# Tuning a minibinder against a homeodomain-like protein

The target was a homeodomain-like domain-containing protein from Hyphomicrobiales: MKAQPITLSEAARLELEQWMQTASPDEQVRAQCILLAAAGARNNAISETMNLSQQAVGKWRKRYADMGLEGIKEPRRGRLPKFGADTVEQVVSLRFAHRSPGEPGTSWSIRKLARTSGMSFRTVQKIVKTAANQRPNS

The starting binder had 63 residues: DDDDDDDDDDAILAALKRLLELNAKIMARRPPTRRQRKIYRRLKKVLKKYERERERRRRRRRR

The site was mostly helical. Binder helix 2 lay against a largely nonpolar patch formed by target M20, L35, L36 and A39, bordered by target R13 and E17. Binder helix 3 reached from target D26 and Q28 to target E48, T49 and M50.

All structures were computed, and every binding outcome was inferred from them without measurement. Each step was compared with the parent, the best design up to that point. Residues belong to the binder unless labelled as the target's.

## Step 1: I12W, R18Y, R42F

Predicted binding was greatly reduced by I12W, R18Y and R42F. In the parent, I12 rested on target A39, G40 and A41, R18 paired with target E17, and R42 hydrogen-bonded to the backbone of target E48. The variant could not be placed reliably. Aromatic bulk and lost polar bonds were both plausible causes.

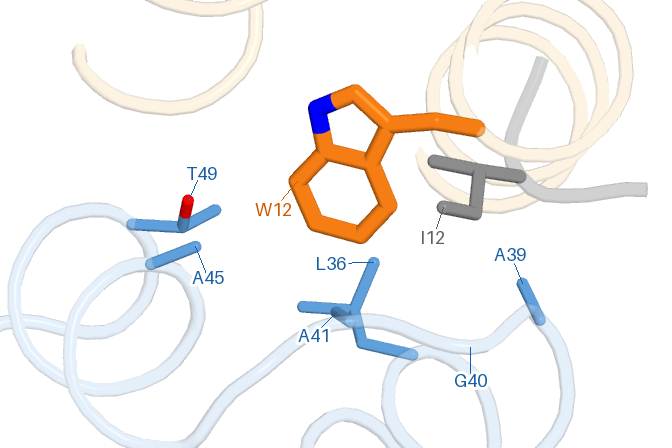
I12W near target A39, G40 and A41, with the old side chain gray, the new one orange and target residues blue. Each close-up shows one of several predicted models, with close polar atoms joined by dashes; the text follows the consensus of the predictions, so the two can differ.

## Step 2: L19F, Q36L, K38V

With L19F, Q36L and K38V, predicted affinity decreased sharply. L19 had sat among target M20, Q32, L35 and L36, while Q36 hydrogen-bonded to target Q28 and K38 grazed target N51. No dependable pose emerged. The ring may have crowded position 19, and leucine could not make glutamine's side-chain bond.

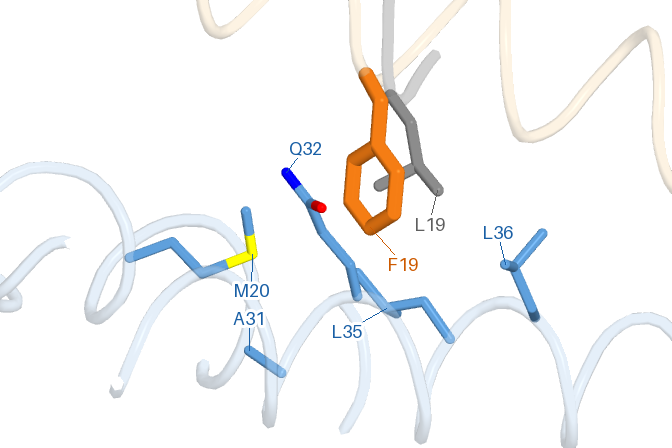
L19F among target M20, Q32, L35 and L36.

## Step 3: D4Y, R35L, R42N

D4Y, R35L and R42N improved predicted binding and were carried forward. N42 hydrogen-bonded to the backbone of both target E48 and T49, where arginine had bonded only to the first. A short amide probably suited that backbone better. L35 gave up a salt bridge to target D26 for light contacts nearby, and position 4 stayed off the interface. Elsewhere, new contacts included a salt bridge from K49 to target E48. No single change could be credited.

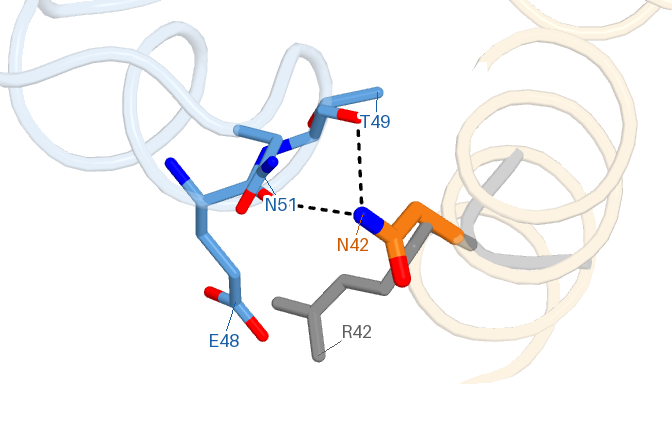
R42N beside target E48, T49 and N51.

## Step 4: L19A, L22M, L35F, L43W

The combination of L19A, L22M, L35F and L43W came out far behind in the prediction. L19 had covered target Q32, L35 and L36, L22 met target E17 and M20, and L43 met target T49 and M50. The variant's placement was uncertain, but shrinking one leucine while enlarging others may have spoiled the fit of both helices.

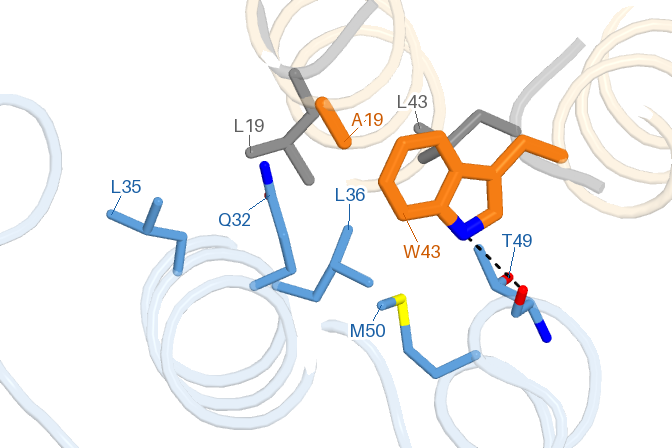
L43W and L19A with target Q32, L35, L36, T49 and M50.

## Step 5: I12F, Q36R

Predicted affinity was lower with I12F and Q36R. F12 kept target A41 but left target A39 and G40 for target L36, suggesting that the ring did not fit isoleucine's spot. R36 lacked the hydrogen bond to target Q28, and I26 came away from target M20.

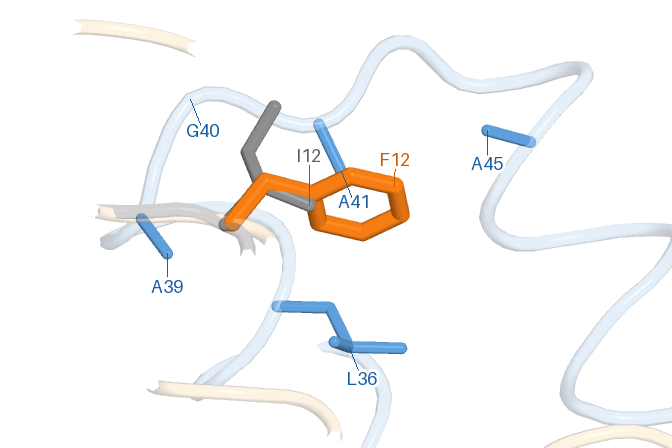
I12F near target L36, A39, G40 and A41.

## Step 6: Y4E, R29K, K38R, V46A

Y4E, R29K, K38R and V46A left predicted binding essentially unchanged, so the parent stayed. Position 29 lost its hydrogen bonds to target Q21, positions 38 and 46 loosened, and the salt bridge from K49 to target E48 disappeared. Those contacts apparently contributed little.

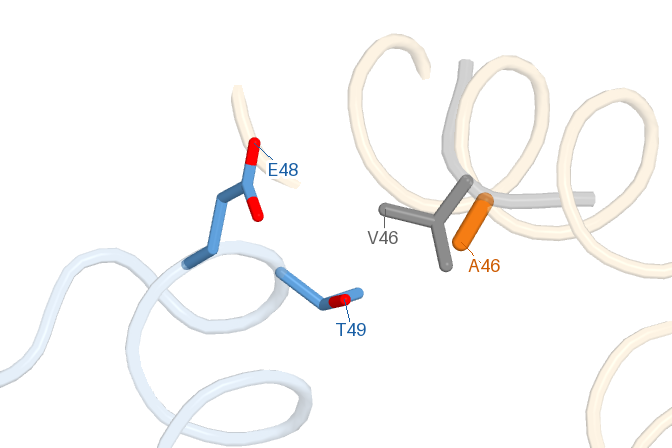
V46A beside target E48 and T49.

## Step 7: L19M, L22T, K25I, V46E

The variant with L19M, L22T, K25I and V46E was about level in the prediction and was not kept. M19 preserved packing against target Q32, L35 and L36, probably because methionine is flexible and close to leucine in size. T22 held target M20 but lost target E17, while I25 and E46 made only glancing contact.

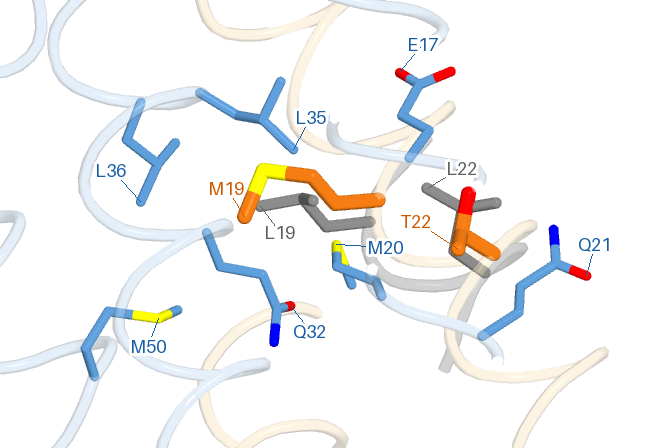
L19M and L22T with target E17, M20, Q32, L35 and L36.

## Step 8: D6P, R61N

D6P and R61N made no real difference to predicted affinity and were dropped. Neither position engaged the target consistently, before or after.

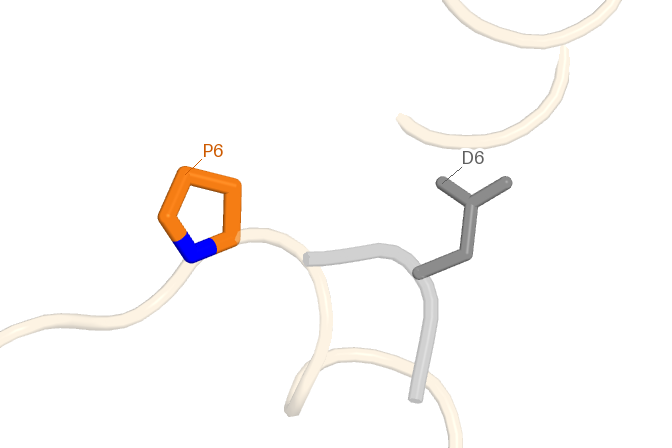
D6P, with the old binder overlaid on the new pose and no target residue close enough to draw.

## Step 9: Y4Q, I26S, L43H, K49L

Together, Y4Q, I26S, L43H and K49L reduced predicted binding. I26 had packed against target M20, Q21 and Q28, whereas the smaller serine only brushed the last. H43 retained target T49 and M50 and added a hydrogen bond to target Q32, but N42 lost its bond to target T49. L49 could not form the salt bridge to target E48, though step 6 had tolerated that loss.

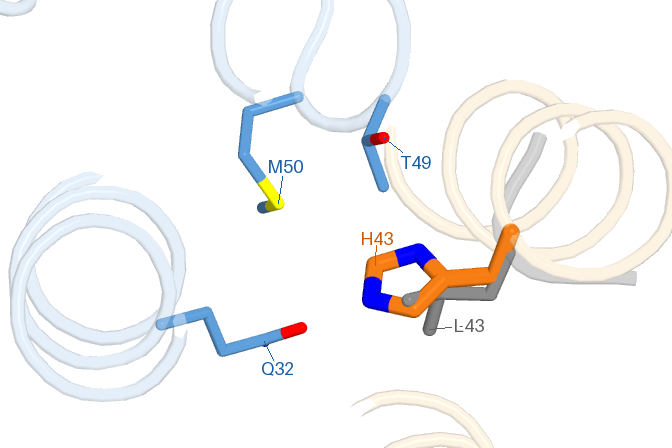
L43H near target Q32, T49 and M50.

## Step 10: R18K, L22T, L43S

Predicted affinity was much lower after R18K, L22T and L43S. K18 lost the salt bridge to target E17, T22 barely reached target M20, and S43 let go of target M50. I12, L19 and I26 also shed contacts. Since L22T had been tolerated in step 7, the other changes or the combination seemed likelier causes.

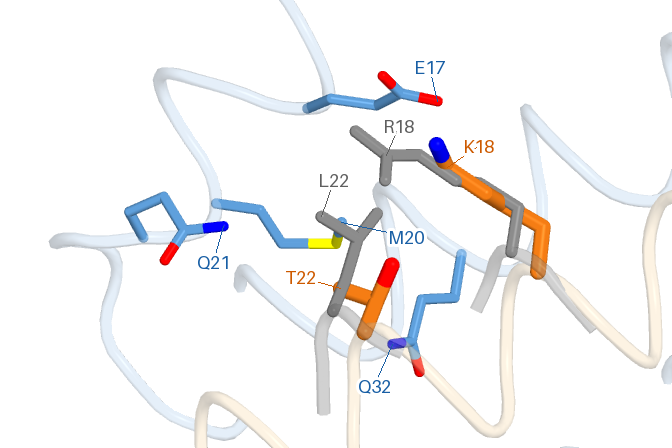
L22T and R18K with target E17, M20, Q21 and Q32.

## Step 11: A15L, R29Y, N42E

A15L, R29Y and N42E gave a design that was inferior by the computed score. L15 packed against target L35, L36 and A39, which alanine had only skimmed. However, L16 and L19 lost contacts on that same patch, and Y29 left target Q21. E42 lost the backbone bonds, perhaps because a carboxylate cannot donate hydrogen bonds.

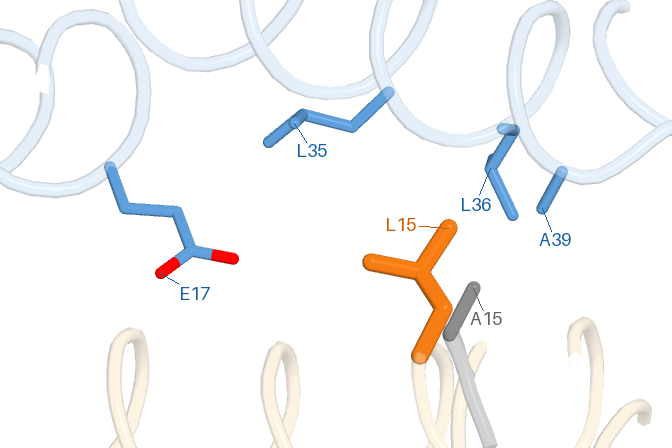
A15L beside target L35, L36 and A39.

## Step 12: D3G, L13I

Predicted affinity increased with D3G and L13I, and this became the parent. Neither position had lasting contact with the target in either design, so the contacts did not explain the gain.

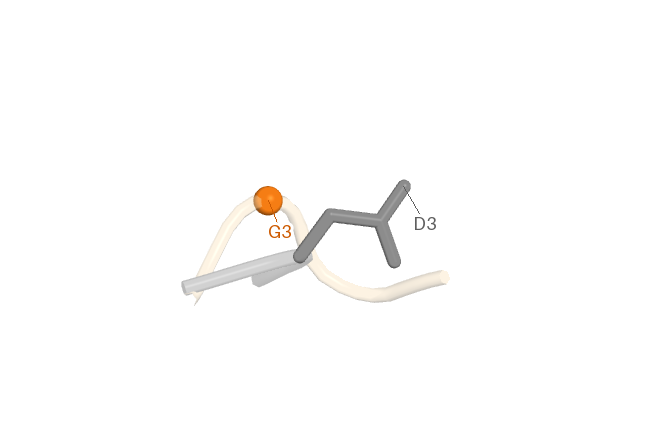
D3G, with the old binder overlaid on the new pose and no target residue within drawing range.

## Step 13: D10T, A15E, V46A, R63Q

D10T, A15E, V46A and R63Q came out ahead in the prediction, and all were kept. E15 packed against target L35, L36 and A39, as leucine had, and also formed a salt bridge with target R13. That pairing may have outweighed the nearby like charge of target E17 and some lost packing at R18, L19 and position 46. Positions 10 and 63 stayed off the interface, but A15E was never tested alone.

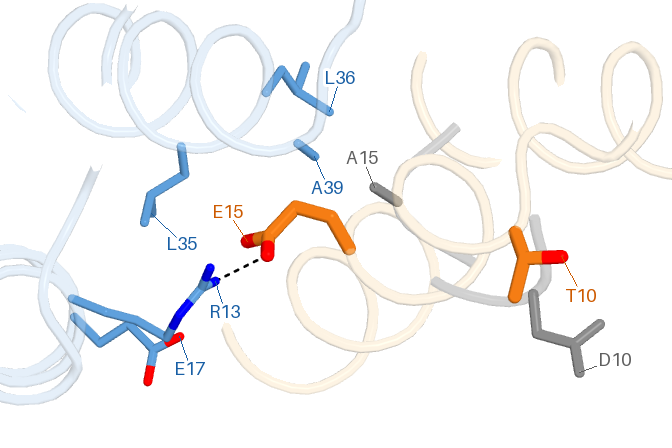
A15E and D10T with target R13, E17, L35, L36 and A39.

## Step 14: K25R, R61N

With K25R and R61N, predicted binding was about unchanged, and the parent was retained. Neither the old nor the new side chains held the target steadily.

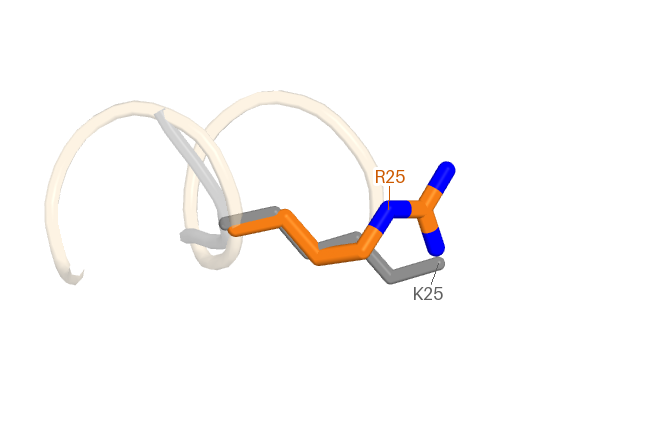
K25R, with no target residue near enough to show.

## Step 15: I12F, N23D, L35M

A large decrease in predicted affinity followed I12F, N23D and L35M. F12 again moved off target A39 and G40. The hydrogen bond from position 23 switched from target Q32 to target Q28, and M35 kept target P25 but lost target V29. K38, I39 and N42 lost contacts too, suggesting that helix 3 had shifted.

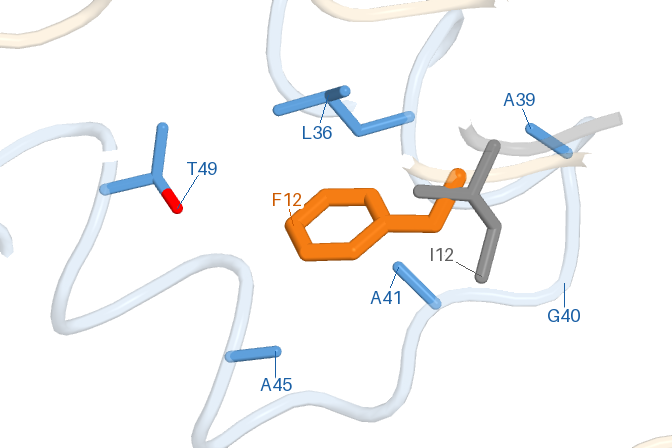
I12F among target L36, A39, G40, A41 and A45.

## Step 16: A11L, L35Y, N42L, L43K

Predicted binding was reduced by A11L, L35Y, N42L and L43K. L11 gained packing against target A39, but Y35 moved from target P25 and V29 to target N51, and L42 lost the backbone bonds. K43 hydrogen-bonded to target Q32 while N23 stopped doing so, making the new bond only an exchange.

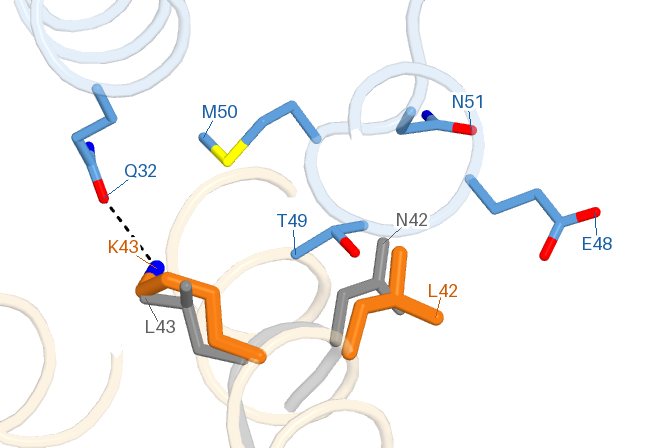
L43K and N42L with target Q32, E48, T49, M50 and N51.

## Step 17: I12L, L19Y, N23L, L43Y

I12L, L19Y, N23L and L43Y were far inferior by the computed score. All four replaced interface residues, and the variant found no convincing pose. The tyrosines may have been too bulky for the leucine sites, and L23 lacked the amide that had bonded to target Q32.

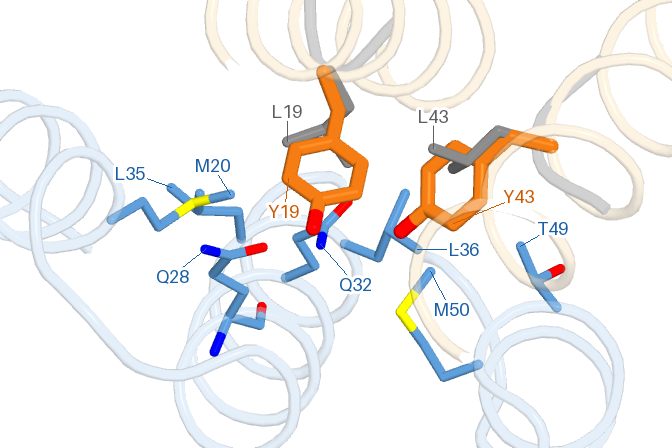
L43Y and L19Y overlaid on the parent's pose, near target Q32, L36, T49 and M50.

## Step 18: I26A, R29Y

The pair I26A and R29Y came out behind in the prediction. A26 no longer reached target M20 and Q21, Y29 lost the hydrogen bond to target Q21, and L22 slipped off target M20. Step 6 had tolerated losing the bonds at position 29, so lost packing or the tyrosine itself seemed the likelier problem.

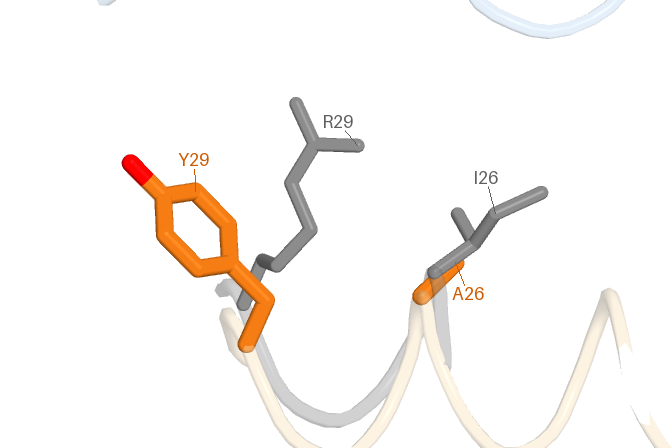
I26A and R29Y, with the old binder overlaid on the new pose and no target residue close enough to draw.

## The final design

The best design came from step 13: DDGYDDDDDTAIIAELKRLLELNAKIMARRPPTRLQRKIYRNLKKALKKYERERERRRRRRRQ

It carried D3G, D4Y, D10T, L13I, A15E, R35L, R42N, V46A and R63Q from steps 3, 12 and 13. Its predicted binding was greatly improved over the start, and its interface was modelled with confidence.

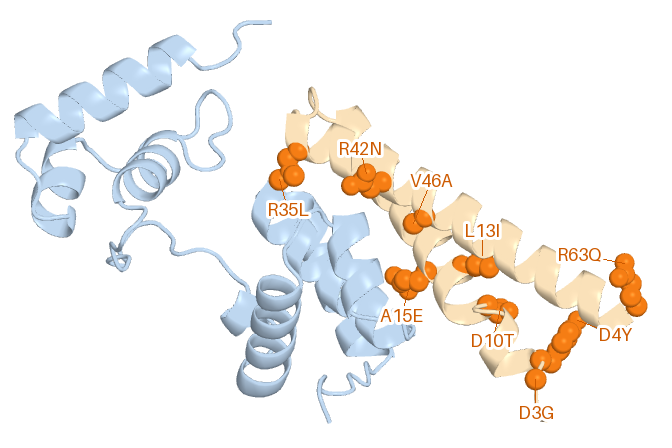
The final complex, with the target pale blue, the binder pale orange and side chains that differ from the start as orange spheres.

## What this target wanted

The predictions favored medium-sized aliphatic side chains at the core. On helix 2, these were I12 against target A39 to A41, L16 and L19 against target L36, and L22 and I26 against target M20. On helix 3, they were L35 against target P25 and V29, and I39 and L43 against target M50. Methionine was tolerated at position 19.

Around that core, the favored design placed E15 opposite target R13 and used amides for hydrogen bonds: N23 to target Q32, Q36 to target Q28, and N42 to the backbone of target E48 and T49.

The predictions disfavored designs with aromatics at binder positions 12, 19, 29, 35 or 43, small residues at 19, 26 or 43, or a replacement for N42. Variants with histidine or lysine at 43 fell behind despite making a new hydrogen bond there. Because every step combined changes, these preferences remained inferences from recurring patterns.